The target is tRNA (guanine-N(7)-)-methyltransferase from a Gammaproteobacteria bacterium.

Target sequence: MLDIGFGDGEALLTQSVNNPSIDYLGVEVHEPGIGHLLLLLERAGATNVRVIQRDAAEVLDQMLPDAKLDAVNLFFPDPWPKKRHHKRRLVQPIFVRQVARVLKPGGLFHVATDWNDYADHVNSVLRQNGQFTSSTGQGDDDPLTQRPPTKFERRGRQLGHEVTDLYFRLR

Starting nanobody, numbered sequentially along the chain: QVQLQESGGGLVQAGGSLRLSCAASGNTSGLLVLGWYRQAPGKEREFVAAISRSGLTAYADSVKGRFTISRDNAKNTVYLQMNSLKPEDTAVYYCASLLENYWGQGTQVTVSS

Backbone model:
Amino acid sequence: MLDIGFGDGEALLTQSVNNPSIDYLGVEVHEPGIGHLLLLLERAGATNVRVIQRDAAEVLDQMLPDAKLDAVNLFFPDPWPKKRHHKRRLVQPIFVRQVARVLKPGGLFHVATDWNDYADHVNSVLRQNGQFTSSTGQGDDDPLTQRPPTKFERRGRQLGHEVTDLYFRLR
Amino acid sequence: QVQLQESGGGLVQAGGSLRLSCAASGNTSGLLVLGWYRQAPGKEREFVAAISRSGLTAYADSVKGRFTISRDNAKNTVYLQMNSLKPEDTAVYYCASLLENYWGQGTQVTVSS
């Protein structure tokens, strides 16, 4: 499983500890977040997580082989709400092609966001891409579809923000 | 730094073809995703096509099947073959390095009916 932009690593740590038989790969550029996760992994004795300090597009295009991942997670990407900044959104047509390349057939692309406009953007890009089918996340026993609560999400609920989980399966 | 230079724009009749080129110069070894955007008068700049170093491509729905993006990594050049051109394709076309946010000056494409 690939986690893109894991931040401080709270979700990735929780998933890895709860699912020791799953291998996780975390990608992040923010050094304090990487350092925080590495300390937490060491204290938990987790051995099923590897971390790459690189841009996600470089990892997807240059560092991963075709069709090897069961899932790709993108939790709370920067929403860039102003229209003039929408080109800065990570989910773009080429990015979705790169995600599709590294996923196995039937592999999961899971996006979580608390911005409705970003959720609409993701749905639009995935629809235009055409390689995925939308999923309801049914199969609640499947660890690949479960997302643990984070400090970010708990804070958002206190402020009245709802989280949208979007699930896409590679055809 | 990186400089991007477009060429190949011009005037063409509807149904015709053009091939745009974009030459990258400078420190080009890190250019992962190159692409084309366009801007018609009074409209916002819009995505047209992109290609990664590994050769993955993506297209806007409005150009799928008519436009083909390609790249020659040895020459640090990206191409946009535009077929079956429509008046709606009239715009200034910009080459971009999408991750590094470098932009060319643009080349005018005008499609007459």
């Amino acid at each position: 499983m690939l986690d893109i932009g894991f931040g401080d690593g709270e979700a990735l740590l929780t998933q890895s500890v709860n699912n020791p038989s799953i291998d996780y790969l975390g990608v992040e550029v923010h050094e304090p977040g990487i350092g925080h996760l590495l300390l937490l992994l060491e204290r938990a004795g987790a051995t099923n997580v590897r971390v790459i300090q690189r841009d996600a597009a470089e990892v997807l295009d240059q560092m991963l082989p075709d069709a090897k991942l069961d899932a790709v997670n993108l939790f709370f990407p920067d929403p860039w709400p102003k229209k003039r900044h929408h080109k800065r959104r990570l989910v773009q047509p080429i990015f979705v092609r790169q995600v599709a390349r590294v996923l196995k057939p039937g592999g999961l692309f899971h996006v979580a966001t608390d911005w409705n406009d970003y959720a609409d953007h993701v749905n639009s890009v995935l629809r235009q891409n055409g390689q995925f089918t939308s999923s309801t996340g049914q199969g609640d026993d499947d660890p690949l579809t479960q997302r643990p609560p984070t400090k970010f999400e708990r804070r958002g609920r206190q402020l009245g923000h709802e989280v949208t989980d979007l699930y896409f399966r590679l055809r | 730094q990186v400089q991007l230079q477009e060429s190949g724009g011009g005037l063409v009749q509807a149904g015709g073809s053009l091939r745009l080129s974009c030459a990258a110069s400078g420190n080009t070894s890190g250019l992962l995703v190159l692409g084309w955007y366009r801007q018609a008068p009074g409209k916002e700049r819009e995505f047209v096509a992109a290609i990664s170093r590994s050769g993955l491509t993506a297209y806007a729905d409005s150009v799928k099947g008519r436009f083909t993006i390609s790249r020659d990594n040895a020459k640090n050049t990206v191409y946009l073959q535009m077929n079956s051109l429509k008046p709606e394709d009239t715009a200034v076309y910009y080459c971009a390095s999408l991750l590094e946010n470098y932009w060319g000056q643009g080349t005018q494409v005008t499609v007459s009916s």

All structures and binding effects described here are computed, not measured.

The first step, S52G in CDR2, leaves the nanobody less likely to bind, by the model. Its Ser52 hydrogen-bonds to the target's Asp61 and rests against the target's Ile94. With glycine, no reliable binding pose emerges, which suggests that the small hydroxyl side chain helps hold this loop in place.

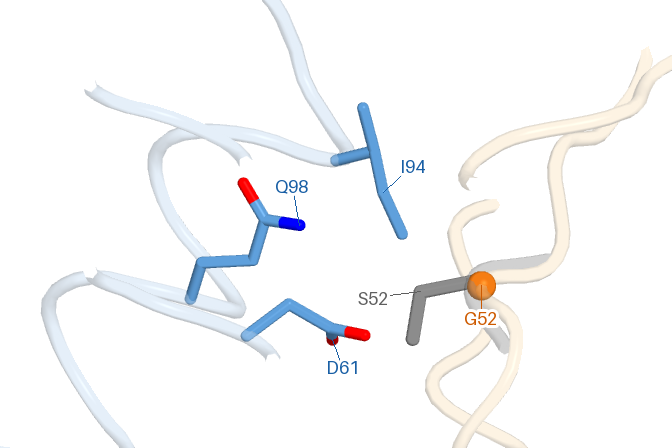
S52G overlaid on the earlier pose near target Asp61, Ile94 and Gln98, with the old side chain gray, the new one orange and target residues blue. The close-ups each come from a single predicted structure, whose polar contacts are dashed; the text counts only contacts that most of the models share.

With T57G, also in CDR2, the modelled chance of binding is about the same, and the swap is not kept. The binder's Thr57 hydrogen-bonds to the target's Arg97 through its backbone, which glycine can do too. The bond survives, although the binder's Leu32 loses touch with the target's Asp61 and Gln62.

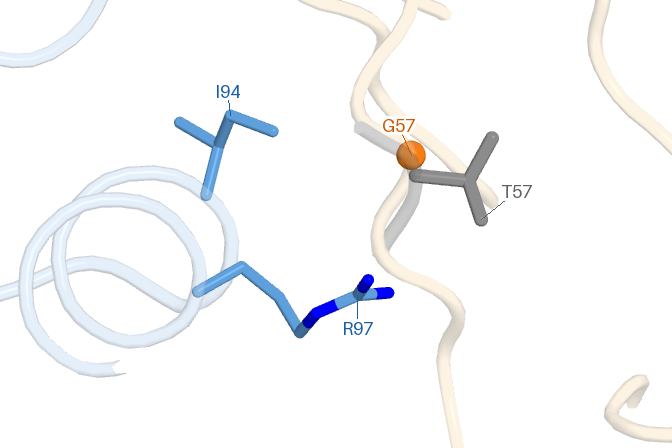
T57G beside target Ile94 and Arg97.

L56N makes the design less likely to bind in the prediction. The binder's Leu56, in CDR2, lies against Arg97, Gln98 and Arg101 on a target helix, and the asparagine variant finds no dependable pose. These polar target residues have hydrocarbon stems, which probably suit leucine better than an amide.

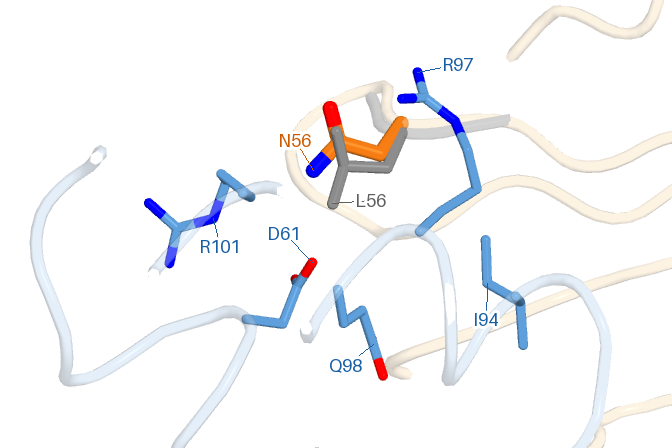
L56N overlaid on the earlier pose near target Arg97, Gln98 and Arg101.

After L32Q in CDR1, the model rates the nanobody much less likely to bind. Its Leu32 sits against a helical patch made of the target's Ala57, Glu58, Asp61 and Gln62. Glutamine could in principle hydrogen-bond there, but the complex cannot be placed with confidence. Nonpolar contact seems to matter more.

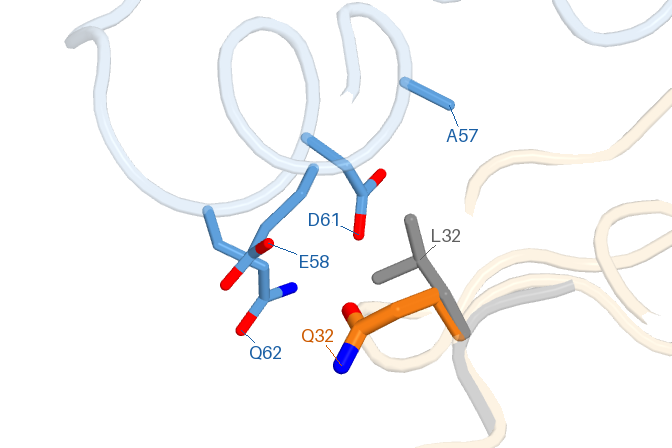
L32Q overlaid on the earlier pose near target Ala57, Glu58, Asp61 and Gln62.

L32K, at the same position, is also much less likely to bind, by the model. A positive charge might seem a good partner for the target's Glu58 and Asp61, yet no convincing pose replaces the one leucine supports. Burying a charged group here may cost more than the nearby acids repay.

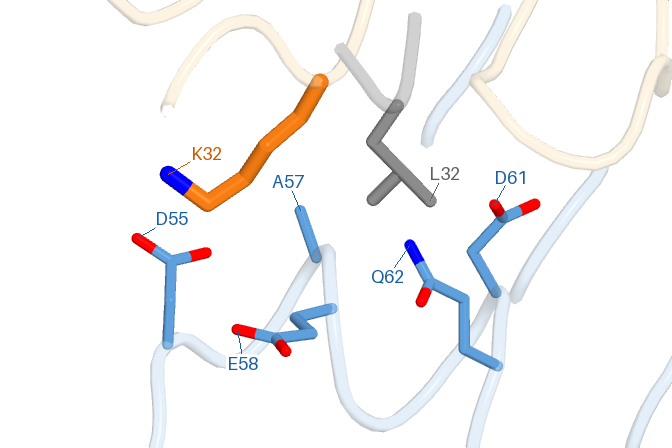
L32K near target Asp55, Ala57, Glu58, Asp61 and Gln62.

The CDR1 swap S29R makes predicted binding more likely, and the variant becomes the best design so far. Neither serine nor arginine touches the target consistently from this position. Elsewhere, the binder's Arg53 gains contact with the target's Gln62, so the benefit may be indirect, but the contacts do not establish its cause.

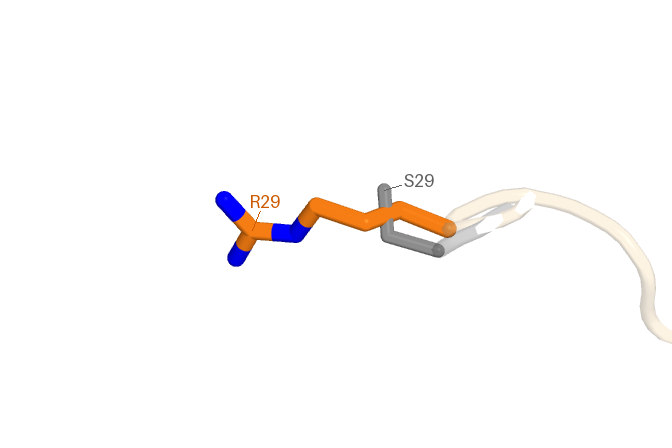
S29R, with no target residue close enough to be drawn.

Adding A50W to that design leaves it much less likely to bind, according to the model. The binder's Ala50, in CDR2, only grazes the target's Ile94. That could look like a gap to fill, but tryptophan yields no trustworthy pose, probably because there is too little room for its rings.

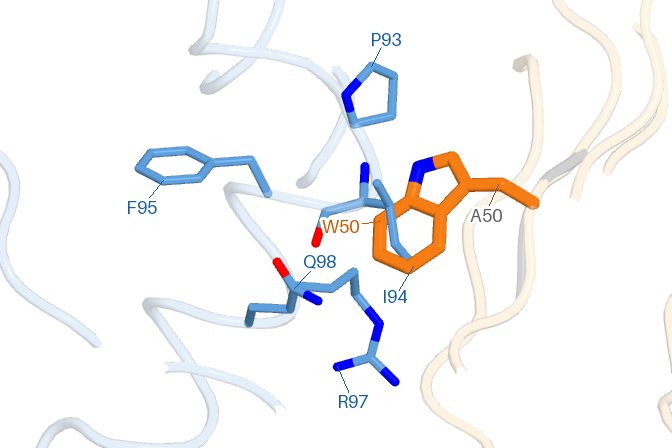
A50W overlaid on the earlier pose near target Pro93, Ile94 and Phe95.

The CDR2 pair L56V/A58G is computed to be much less likely to bind. Beforehand, the binder's Leu56 meets the target's Gln98 and Arg101, while its Ala58 meets the target's Pro93 and Ile94. Both swaps trim nonpolar surface, and no reliable pose remains. Their separate effects cannot be told apart.

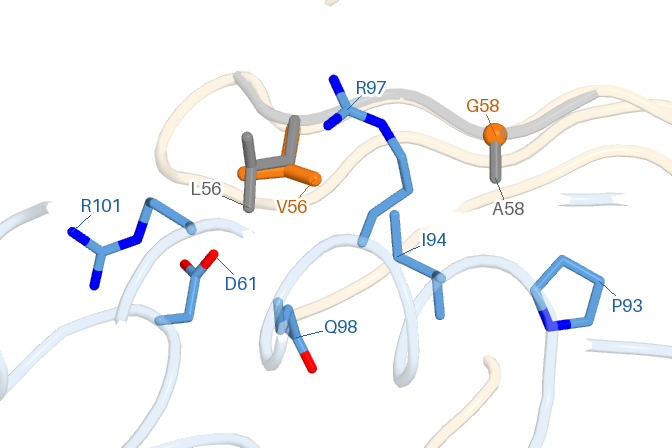
L56V/A58G overlaid on the earlier pose near target Pro93, Ile94, Gln98 and Arg101.

L56F likewise gives a design that the model finds much less likely to bind. Phenylalanine is nonpolar, like the leucine lying on the target's Gln98 and Arg101, but its variant has no well-defined pose. Hydrophobicity alone seems insufficient, and a broad, rigid ring may fit this surface poorly.

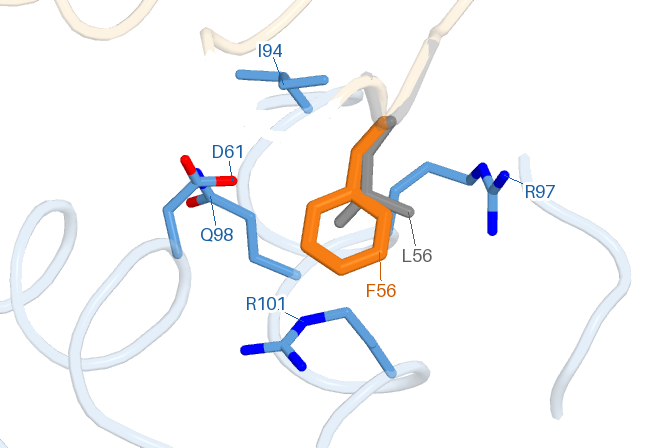
L56F overlaid on the earlier pose near target Arg97, Gln98 and Arg101.

With S52L, binding becomes much less likely in the model. Leucine cannot make the hydrogen bond from the binder's Ser52 to the target's Asp61, and the pose becomes uncertain. Since both glycine and leucine fare worse than serine, the hydroxyl is probably important, with crowding a possible extra penalty for leucine.

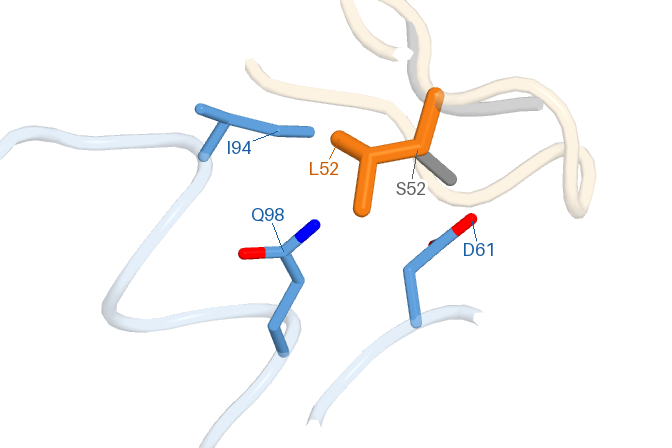
S52L overlaid on the earlier pose near target Asp61, Ile94 and Gln98.

The next step, G30R/L32I in CDR1, is more likely to bind, by the model, and both swaps are carried forward. The binder's Ile32 keeps leucine's contacts with the target's Ala57 and Glu58, and touches Asp61 in place of Gln62. The binder's Arg53 also gains a backbone hydrogen bond to that aspartate.

Binder position 30 has no consistent contact before or after this step. Isoleucine preserves the nonpolar character that glutamine and lysine lack, but neither swap can be credited alone.

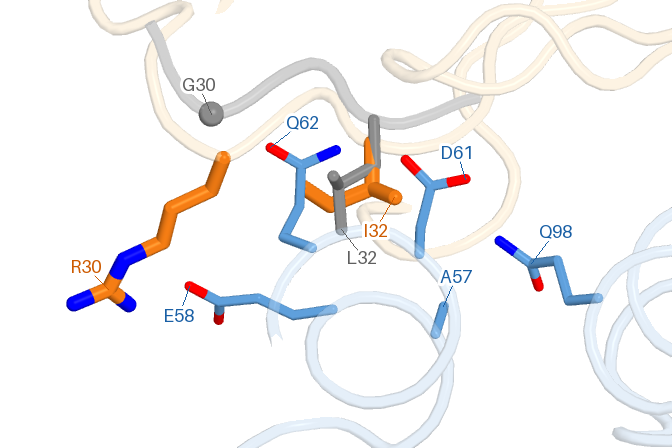
G30R/L32I near target Ala57, Glu58, Asp61 and Gln62.

S54R, in CDR2, is predicted to be much less likely to bind. The binder's Ser54 hydrogen-bonds to the target's Asp61 through both backbone and side chain. Arginine offers a complementary charge but produces no credible pose, perhaps because it is too long to reproduce that close arrangement.

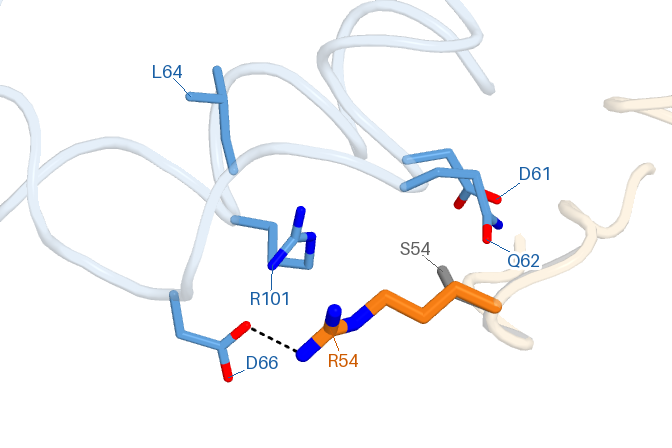
S54R near target Asp61, Gln62, Asp66 and Arg101.

By the model, A50F makes the nanobody much less likely to bind. Its Ala50 rests on the target's Ile94, whereas Phe50 meets the target's Leu13 and Val17 in a different pose altogether. Together with the tryptophan result, this suggests that the original interface cannot accommodate an aromatic ring here.

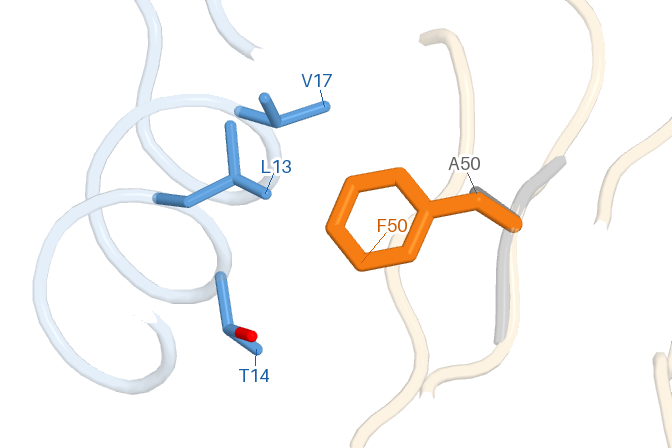
A50F near target Leu13, Thr14 and Val17, with the old binder overlaid on the new pose.

L56M comes out much less likely to bind in the calculation. Methionine keeps leucine's contacts with the target's Gln98 and Arg101 and also reaches Ile94 and Arg97, while the binder's Arg53 loses the target's Gln62. The contacts do not readily explain so large a drop, although a more flexible side chain may fit less snugly.

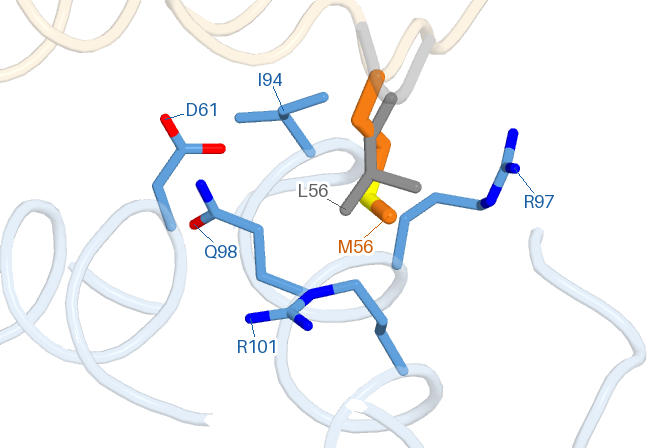
L56M beside target Ile94, Arg97, Gln98 and Arg101.

With L98T in CDR3, the model finds the design more likely to bind, making it the best design so far. The binder's Leu98 has no lasting target contact, whereas Thr98 lies against the target's Lys87 and hydrogen-bonds to its backbone.

The binder's framework Arg45 also gains a backbone hydrogen bond to that lysine, and its Leu99 and Asn101 now touch the target's Leu90 and Arg88, respectively. A small hydroxyl side chain appears to let this whole edge settle onto the target.

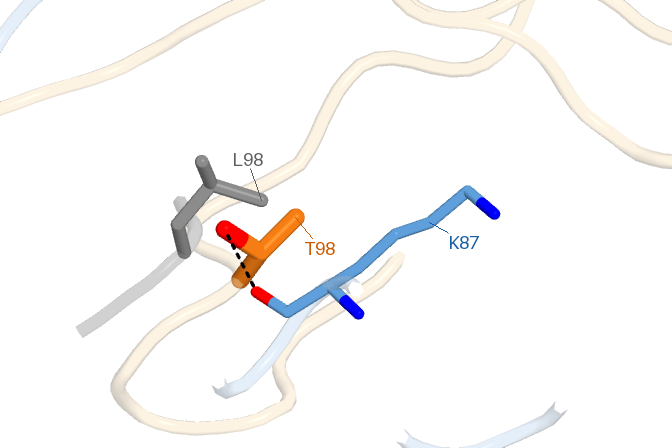
L98T beside target Lys87.

L56Q leaves this design much less likely to bind, by the model. Leucine sits firmly on the target's Arg97, Gln98 and Arg101, but glutamine only brushes them and Ile94. The binder's Ser52 also loses contact with that isoleucine. Across the swaps at position 56, leucine's shape seems to matter as well as its nonpolar character.

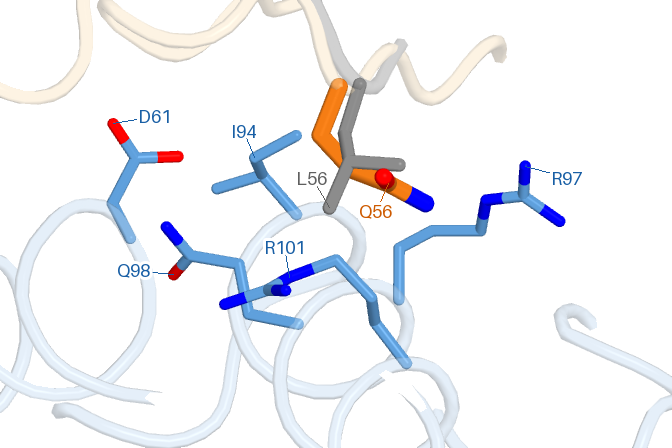
L56Q beside target Ile94, Arg97, Gln98 and Arg101.

The CDR3 swap L99M is about as likely to bind in the prediction, and leucine stays. Either side chain touches Leu90 in a target loop, suggesting some tolerance among nonpolar residues. Contacts from the binder's Ser52 to the target's Ile94, and from its Leu56 to the target's Arg101, drop out with little apparent cost.

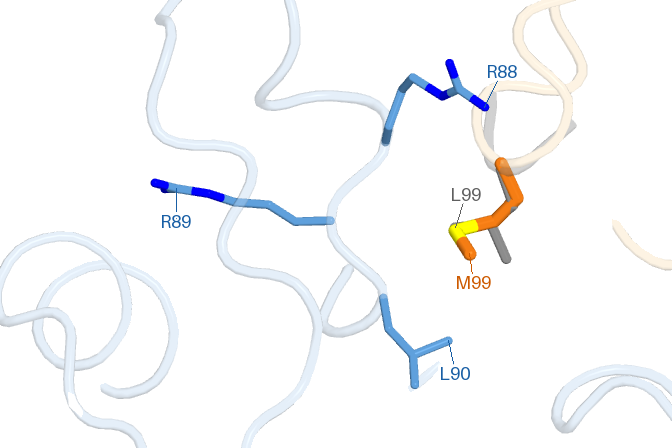
L99M beside target Arg88, Arg89 and Leu90.

N101W, also in CDR3, makes modelled binding less likely. The binder's Asn101 touches the target's Arg88, but tryptophan finds no regular partner, and the binder's Thr98 loses both its hydrogen bond and its packing with the target's Lys87. The bulky ring probably unsettles this edge.

Meanwhile, the binder's Arg30 gains a salt bridge to the target's Glu58 but also comes close to the like charge of the target's Arg54.

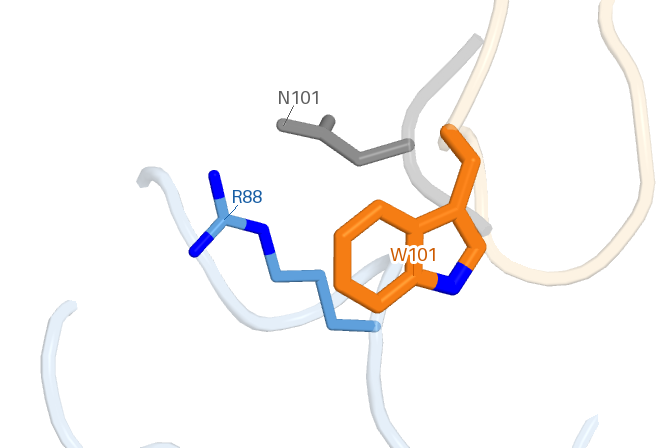
N101W near target Arg88.

The best design overall carries S29R/G30R/L32I/L98T. By the model, it is much more likely to bind than the starting nanobody, and its interface is predicted with confidence.

Final sequence: QVQLQESGGGLVQAGGSLRLSCAASGNTRRLIVLGWYRQAPGKEREFVAAISRSGLTAYADSVKGRFTISRDNAKNTVYLQMNSLKPEDTAVYYCASTLENYWGQGTQVTVSS

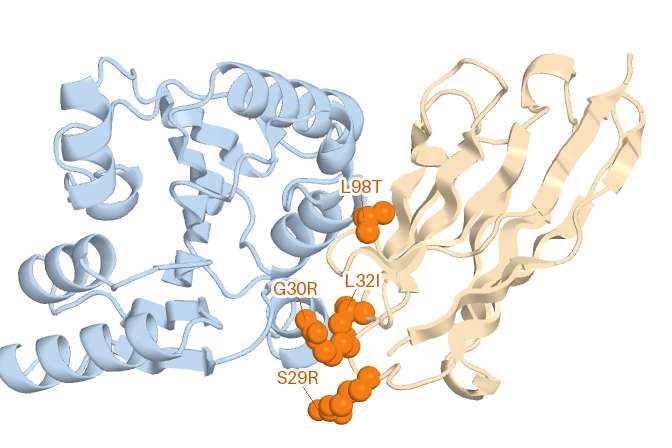
The final complex, with the target pale blue, the binder pale orange and side chains that differ from the start shown as orange spheres.

The predictions favor a close-fitting CDR2 around the target's Asp61 and Ile94. Binder positions 52 and 54 suit serines that hydrogen-bond to the aspartate, supported by the backbone of Arg53. Position 50 suits a small residue, and the binder's Val33, Phe47 and Ala58 add nonpolar cover over the target's Pro93 and Ile94. Against the target's Arg97, Gln98 and Arg101, leucine at binder position 56 outperforms every alternative tried, while position 57 contributes through its backbone.

In CDR1, the model favors a branched, nonpolar residue at position 32, facing the target's Ala57, Glu58 and Asp61. Arginines at binder positions 29 and 30 accompany gains of less certain origin, although Arg30 forms a salt bridge with the target's Asp55 in the final complex.

Around the target's Lys87, the preferred arrangement has threonine at binder position 98, backed by framework Tyr37, Arg45 and Trp103, with the binder's Glu44 pairing with the target's Lys83. Leucine or methionine at binder position 99 covers the target's Leu90, and the binder's Asn101 meets the target's Arg88.

The predictions argue against aromatic rings at binder positions 50, 56 and 101, polar or charged side chains at 32, and replacing the serines at 52 and 54, even with a residue whose charge seems to complement the target.